Biochemist: The target is a cupin type-2 domain-containing protein from Desulfovibrio vulgaris: MKLISREDYTTFKDGGFRMDVISDTENAKILNCNIRAGAELPVHSHDIEGELCITILAGEGLFLGANGAELPARAGDMLISEIREPHGLRAVSDLRAIVVITPPI

The starting nanobody, numbered sequentially, is: QVQLVESGGGPVEAGGSLRLSCAASGRTSSIYYMAWFRQAPGKEREFLSVLYKRNGQTSIADSVKGRFTMSRDPAKITVYLQMNGLKPEDTAVYYCAASEDNTIWNLKDEEEFDDWGQGTQVTVSS

The predicted pose of the binder on its target:
Amino acid sequence: MKLISREDYTTFKDGGFRMDVISDTENAKILNCNIRAGAELPVHSHDIEGELCITILAGEGLFLGANGAELPARAGDMLISEIREPHGLRAVSDLRAIVVITPPI
Amino acid sequence: QVQLVESGGGPVEAGGSLRLSCAASGRTSSIYYMAWFRQAPGKEREFLSVLYKRNGQTSIADSVKGRFTMSRDPAKITVYLQMNGLKPEDTAVYYCAASEDNTIWNLKDEEEFDDWGQGTQVTVSS
Repeated sequence: MKLISREDYTTFKDGGFRMDVISDTENAKILNCNIRAGAELPVHSHDIEGELCITILAGEGLFLGANGAELPARAGDMLISEIREPHGLRAVSDLRAIVVITPPI
Repeated sequence: QVQLVESGGGPVEAGGSLRLSCAASGRTSSIYYMAWFRQAPGKEREFLSVLYKRNGQTSIADSVKGRFTMSRDPAKITVYLQMNGLKPEDTAVYYCAASEDNTIWNLKDEEEFDDWGQGTQVTVSS
């Protein structure tokens, strides 16, 4: 087993988002995503088989979906989606999230 | 360094078909994604398709879905673009691209690809 500290991925890009690979195995890809307030992971999709989970660790924002859909994204909240469905994330405050993708892409 | 070489372009009549190939060489083990783009005269590069090397799946842009299919040779780092039902508006230079970045969010963005082929011309006559 392997402990990943919440302090291991604390760096933000100036005016955007930063992605880091936490783990990439044959079963899943796990990313850390840090987003500056007012920035976003643009809505997109991957037209392939798969699921993703976005878990908010700190900060506040909005989960973004198809047709302008927005859902609250607060610390502890989780989005579960097929990867082919439109998905994104906008930060209201500085925001940290964990993205799990299975199967890995 | 990764090198990409496209082939299979040329003239074709409307309604016809072509199969493009892209052979990768060099440090191919570092490739996570391979993609096809095209650029018509005077236009921006347009995303067409991507191969997710990690799991072998491919995705096709809506604008060409049903006509274009991406595939790969499982024995080599070679990808193909099968183009059917070609139209004059498909006339463009077709580019193969590769990404060695495992953190890309939007694979439709040409700026996320660092390795590019020289392109192959496809010309569809009416």

Structural biologist: Every structure and outcome here is a computational prediction, and none comes from an assay.

Biochemist: Does Y33L/S59Y/T103V strengthen the binder's hold on the target?

Structural biologist: No, predicted binding is far weaker, with no reliable pose. In the starting binder, Y33 in CDR1 hydrogen-bonds to target K29 and the I105 backbone, S59 in CDR2 rests against target D47, and T103 in CDR3 against M19 and D20. Leucine cannot make tyrosine's side-chain bonds, but any of the three swaps could be responsible.

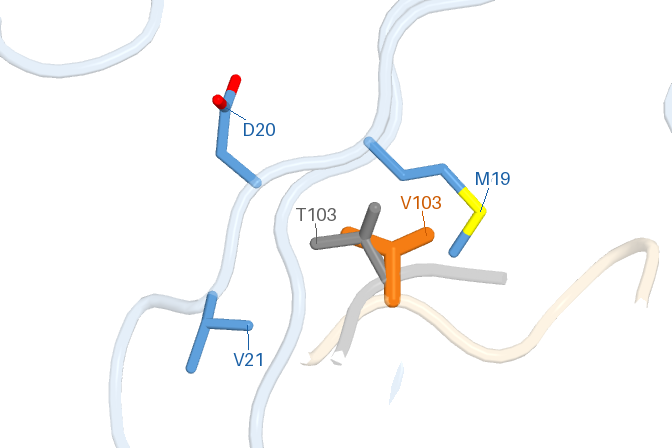
Binder T103V beside target M19, D20 and V21, with the old side chain gray, the new one orange and target residues blue. Throughout, dashed lines are the polar contacts of just the one model drawn; the text follows the consensus of the predictions, so the two can differ.

Biochemist: Suppose R54L were present. Would this be a poorer binder?

Structural biologist: Yes, far poorer in the prediction, again without a dependable pose. Binder R54, in CDR2, forms a salt bridge with target D24, bonds to the T25 backbone and lies against P104 and I105. Leucine offers neither charge nor side-chain hydrogen bonds, so it probably removes an anchor.

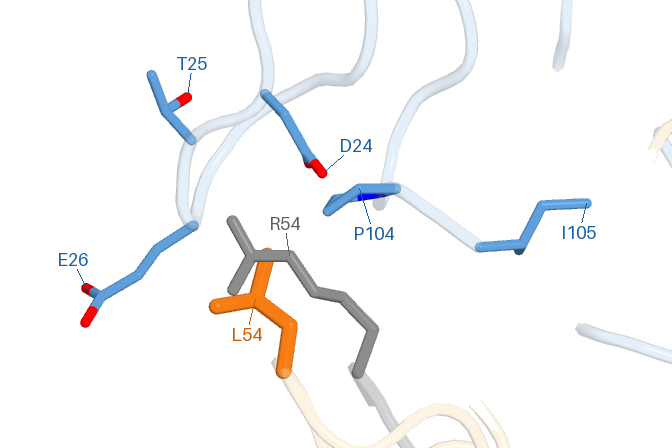
Binder R54L with target D24, T25, E26, P104 and I105.

Biochemist: Which way does Y33F/T58F/T103S shift affinity?

Structural biologist: Neither way; predicted affinity is about unchanged. Binder F33 loses both hydrogen bonds but still meets target I105, suggesting the ring matters more than the hydroxyl. Position 58 only grazes the target either way, and S103 keeps target M19 while releasing D20. Binder W105 gains a backbone bond to target H46, which may offset the losses.

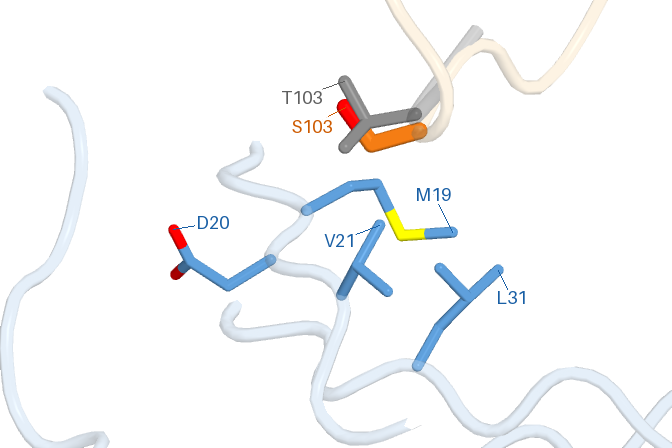
Binder T103S with target M19, D20, V21 and L31.

Biochemist: Does N106H tighten binding?

Structural biologist: No, modelled binding stays roughly where it was. In CDR3, asparagine just brushes target H44, whereas histidine settles against P42 and H44. The added contact brings no evident benefit, so the starting design remains the incumbent.

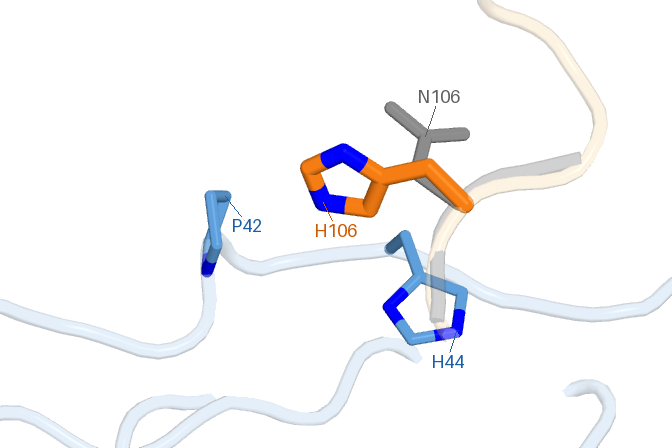
Binder N106H with target P42 and H44.

Biochemist: Would R54N/N102R/W105S make a poorer binder?

Structural biologist: Yes, a far poorer one is predicted, with no trustworthy pose. Besides removing the R54 salt bridge, this candidate replaces binder N102, which bonds to target D24 and K29, and W105, which nestles among target M19, L41, H44 and H87. Serine cannot fill a tryptophan's space, though the three effects are inseparable.

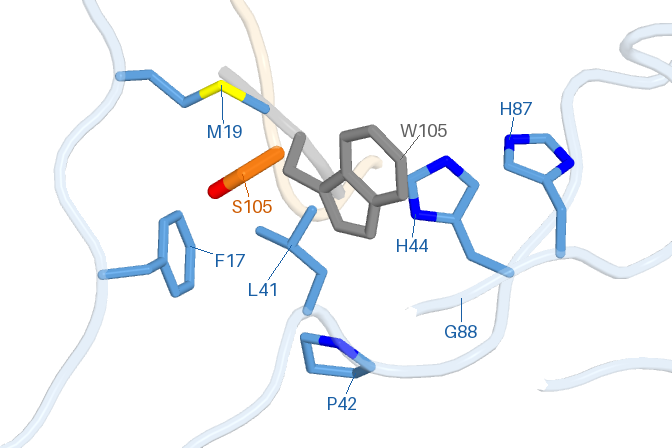
Binder W105S, laid onto the earlier pose, with target F17, M19, L41, P42, H44, H87 and G88.

Biochemist: Predict the direction for S30G/Q57R/T103A.

Structural biologist: Upward; affinity likely rises sharply, making this the incumbent. Binder Q57, in CDR2, bonded to the backbone of target E49. Arginine keeps that bond and adds the P103 and P104 backbones, as suits a long side chain with several hydrogen-bond donors. Binder Y52 also moves from target H46 and I48 to D24 and P104. A103 touches only target M19, and position 30 makes no lasting contact. Arginine is a plausible contributor, but no swap is isolated.

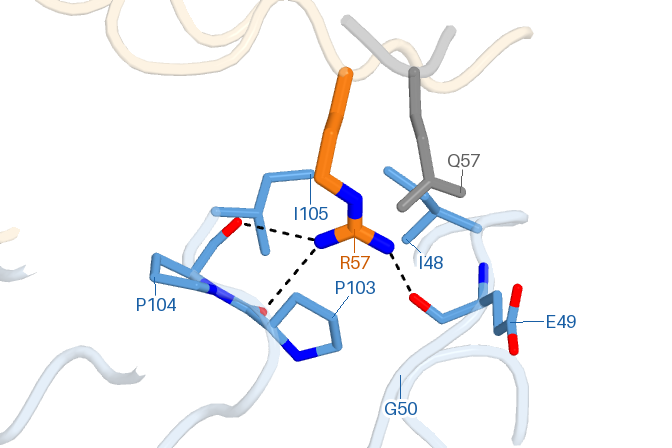
Binder Q57R with target I48, E49, G50, P103, P104 and I105.

Biochemist: Does adding Y52R strengthen the hold?

Structural biologist: No, predicted binding holds about level, so tyrosine stays. Its hydrogen bond to target D24 becomes a salt bridge, and both side chains lie against P104 and I105. With binder R54 already pairing with D24, a second charge may add little.

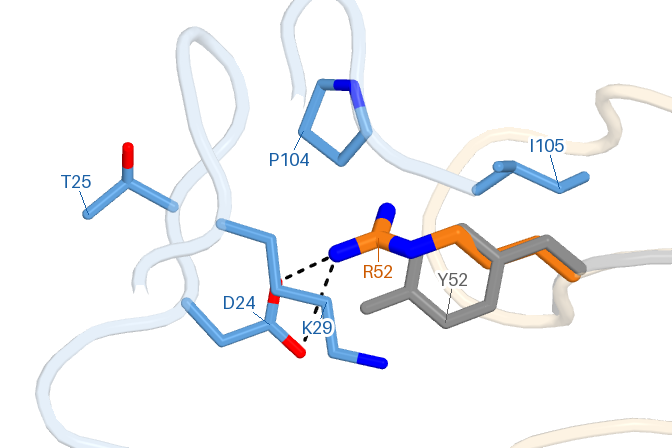
Binder Y52R with target D24, T25, K29, P104 and I105.

Biochemist: Suppose the incumbent carried R54K. Would it bind more poorly?

Structural biologist: No, it is predicted to bind better, and becomes the incumbent. Lysine keeps the salt bridge and backbone bond to target D24 while dropping arginine's contact with T25. The positive charge survives, but the contacts don't explain the gain.

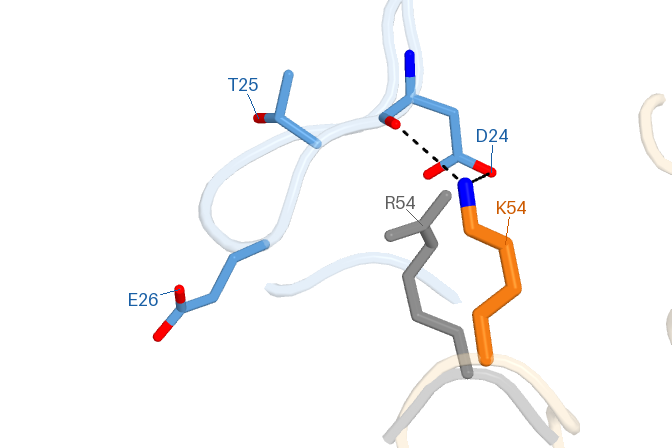
Binder R54K with target D24, T25 and E26.

Biochemist: Where does A103M move affinity?

Structural biologist: Downward; affinity likely drops. Alanine touches only target M19, while methionine spreads across M19, D20 and V21. More contact is not necessarily better: a long side chain may crowd this strand or cost flexibility.

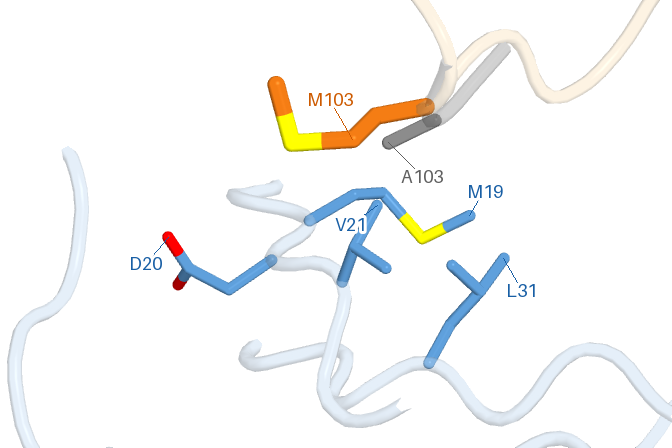
Binder A103M with target M19, D20, V21 and L31.

Biochemist: Does Y33M improve the grip?

Structural biologist: No, computed binding gets far weaker. Methionine makes no stable contact, and binder Y32 takes over the bonds to target K29 and I105. Meanwhile binder Y52 loses target D24 and P104, and R57 loses its bond to P103. Since phenylalanine was tolerated, I infer that a ring at 33 helps seat the neighboring loop.

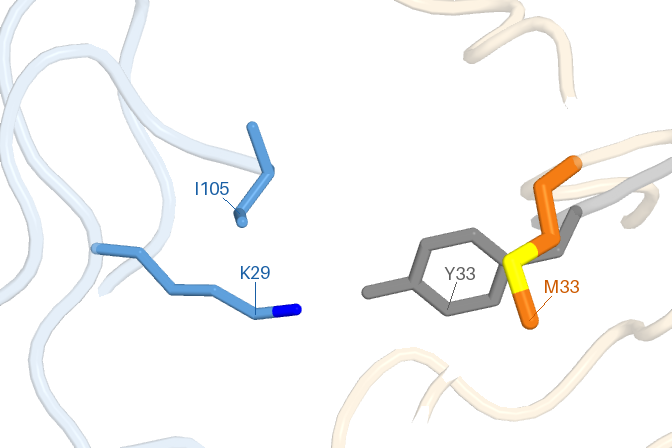
Binder Y33M with target K29 and I105.

Biochemist: With N55K/N102A/A103R, would the binder be poorer?

Structural biologist: Yes, far poorer by prediction. Binder K55 trades asparagine's bond to the target P104 backbone for a salt bridge with E26. A102 retains a backbone bond to target K29 but loses the side-chain bonds to D24 and K29 and the contact with V21. R103, like alanine, reaches only target M19. The new salt bridge apparently cannot cover the combined cost.

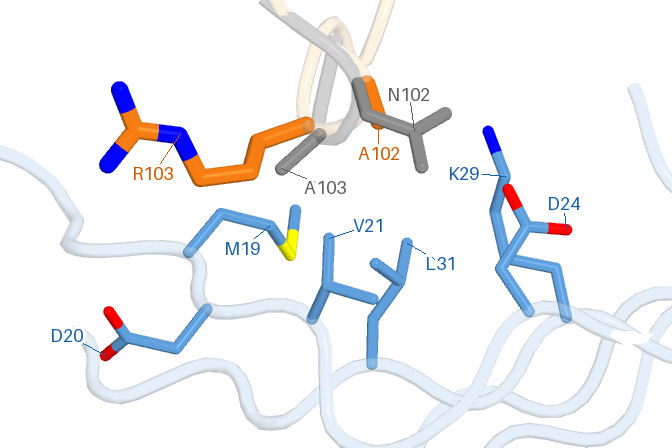
Binder N102A/A103R with target M19, D20, V21, D24, K29 and L31.

Biochemist: Which direction do you expect for R57Y/N102T/A103D?

Structural biologist: Downward; affinity likely falls steeply, and no convincing pose emerges. Tyrosine could hardly reproduce binder R57's backbone bonds, threonine is shorter than N102, and aspartate could bring negative charge near target D20. These are all inferences, and none can be singled out.

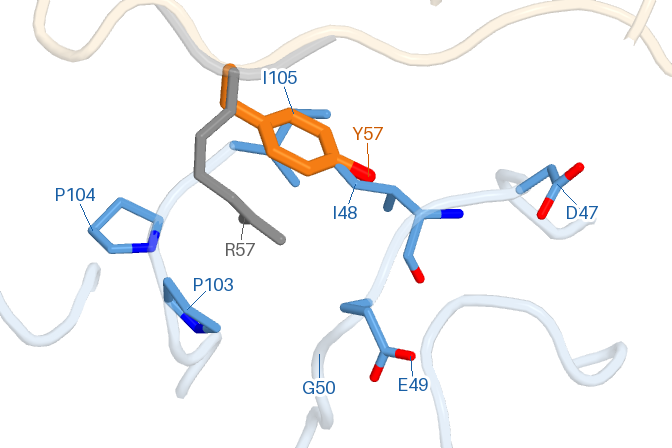
Binder R57Y, laid onto the earlier pose, with target D47, I48, E49, G50, P103, P104 and I105.

Biochemist: Does S59L/W105Y/N106Y strengthen binding?

Structural biologist: No, predicted binding weakens. Binder L59 leans on target H46 and D47 but loses serine's bond to the D47 backbone. Y105 picks up target L31 while giving up tryptophan's hydrogen bonds to P42 and H44 and its contacts with F17 and H87. Binder Y106 recovers F17 and the P42 bond, yet two tyrosines seem not to replace one tryptophan, although L59 may share the blame.

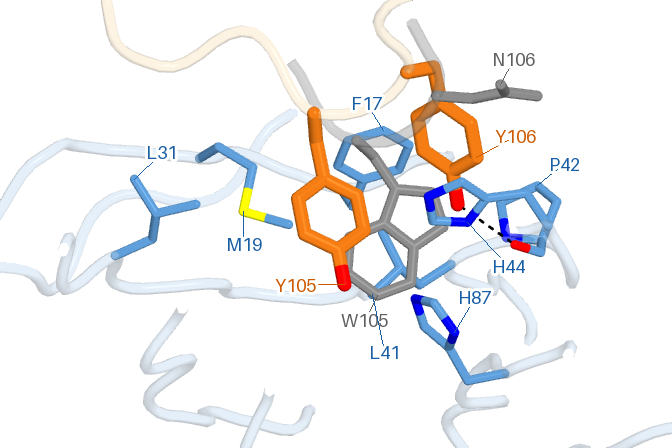
Binder W105Y/N106Y with target F17, M19, L31, L41, P42, H44 and H87.

Biochemist: Suppose we had R57L/S59L/N102G. A poorer binder?

Structural biologist: Yes, the model makes it poorer. Binder L57 sits against target I48 and I105, and L59 against H46, D47 and I48, but their hydrogen bonds to the target backbone vanish. G102 keeps only its backbone bond to target K29. Greasy contact appears a poor exchange for these polar links.

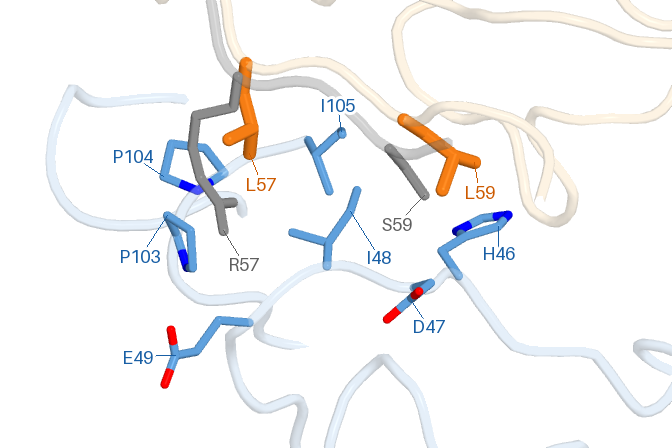
Binder R57L/S59L with target H46, D47, I48, E49, P103, P104 and I105.

Biochemist: Predict the shift for S59G/N106S/L107I.

Structural biologist: Downward; affinity likely drops a long way. Binder G59 loses the bond to target D47, and S106 scarcely reaches H44. I107 still meets target H46 and I105 but lacks leucine's backbone bond to H46, perhaps because branching near the backbone alters CDR3. Several modest losses may be adding up.

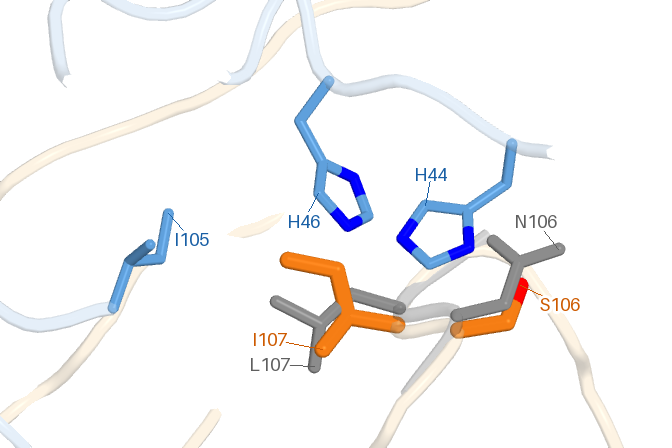
Binder L107I/N106S with target H44, H46 and I105.

Biochemist: Does Y52Q/K54R/N102Y strengthen the hold?

Structural biologist: No, predicted binding is far weaker. Binder Q52 loses target D24 and only skims P104 and I105, while R54 keeps just the salt bridge to D24. Y102 covers target V21, D24 and K29 without asparagine's side-chain bonds. Binder R57 also loses target I48, E49 and its bond to P103, suggesting that CDR2's contacts depend on one another.

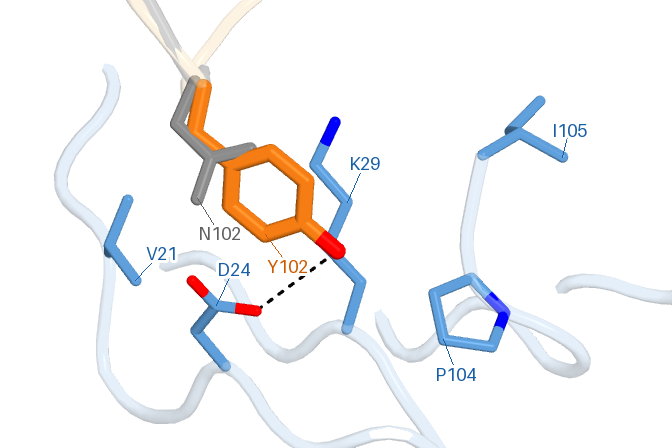
Binder N102Y with target V21, D24, K29, P104 and I105.

Biochemist: Which design comes out best overall?

Structural biologist: The one carrying S30G/R54K/Q57R/T103A, predicted to bind far better than the start and with a confidently modelled interface: QVQLVESGGGPVEAGGSLRLSCAASGRTSGIYYMAWFRQAPGKEREFLSVLYKKNGRTSIADSVKGRFTMSRDPAKITVYLQMNGLKPEDTAVYYCAASEDNAIWNLKDEEEFDDWGQGTQVTVSS

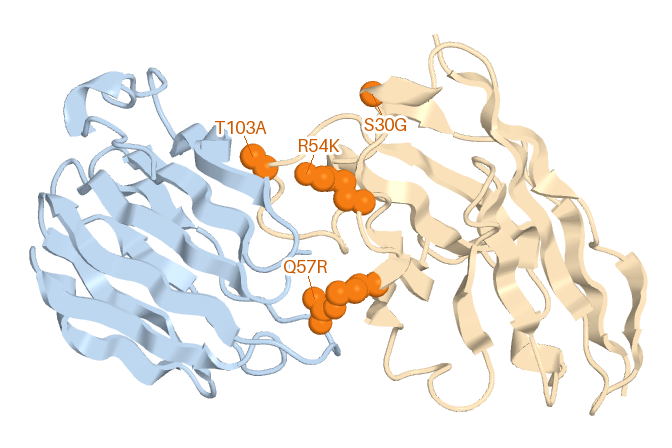
The final complex, with the target pale blue, the binder pale orange and side chains that differ from the start as orange spheres.

Biochemist: What does this target want from a binder?

Structural biologist: The predictions favor an aromatic ring at binder position 33 against target I105, a positive charge at 54, preferably lysine, for target D24, and tyrosine or arginine at 52 alongside it. At 103 they favor a small residue beside target M19.

With less certainty, because these positions changed only in combination, they favor binder R57, N55 and S59 bonding to the target's loop backbones, N102 bridging target D24 and K29, W105 among target F17, M19, L41, H44 and H87, and L107 against target H46. They argue against losing the ring at 33 or the charge at 54, lengthening 103, and trading well-placed hydrogen bonds for extra hydrophobic contact.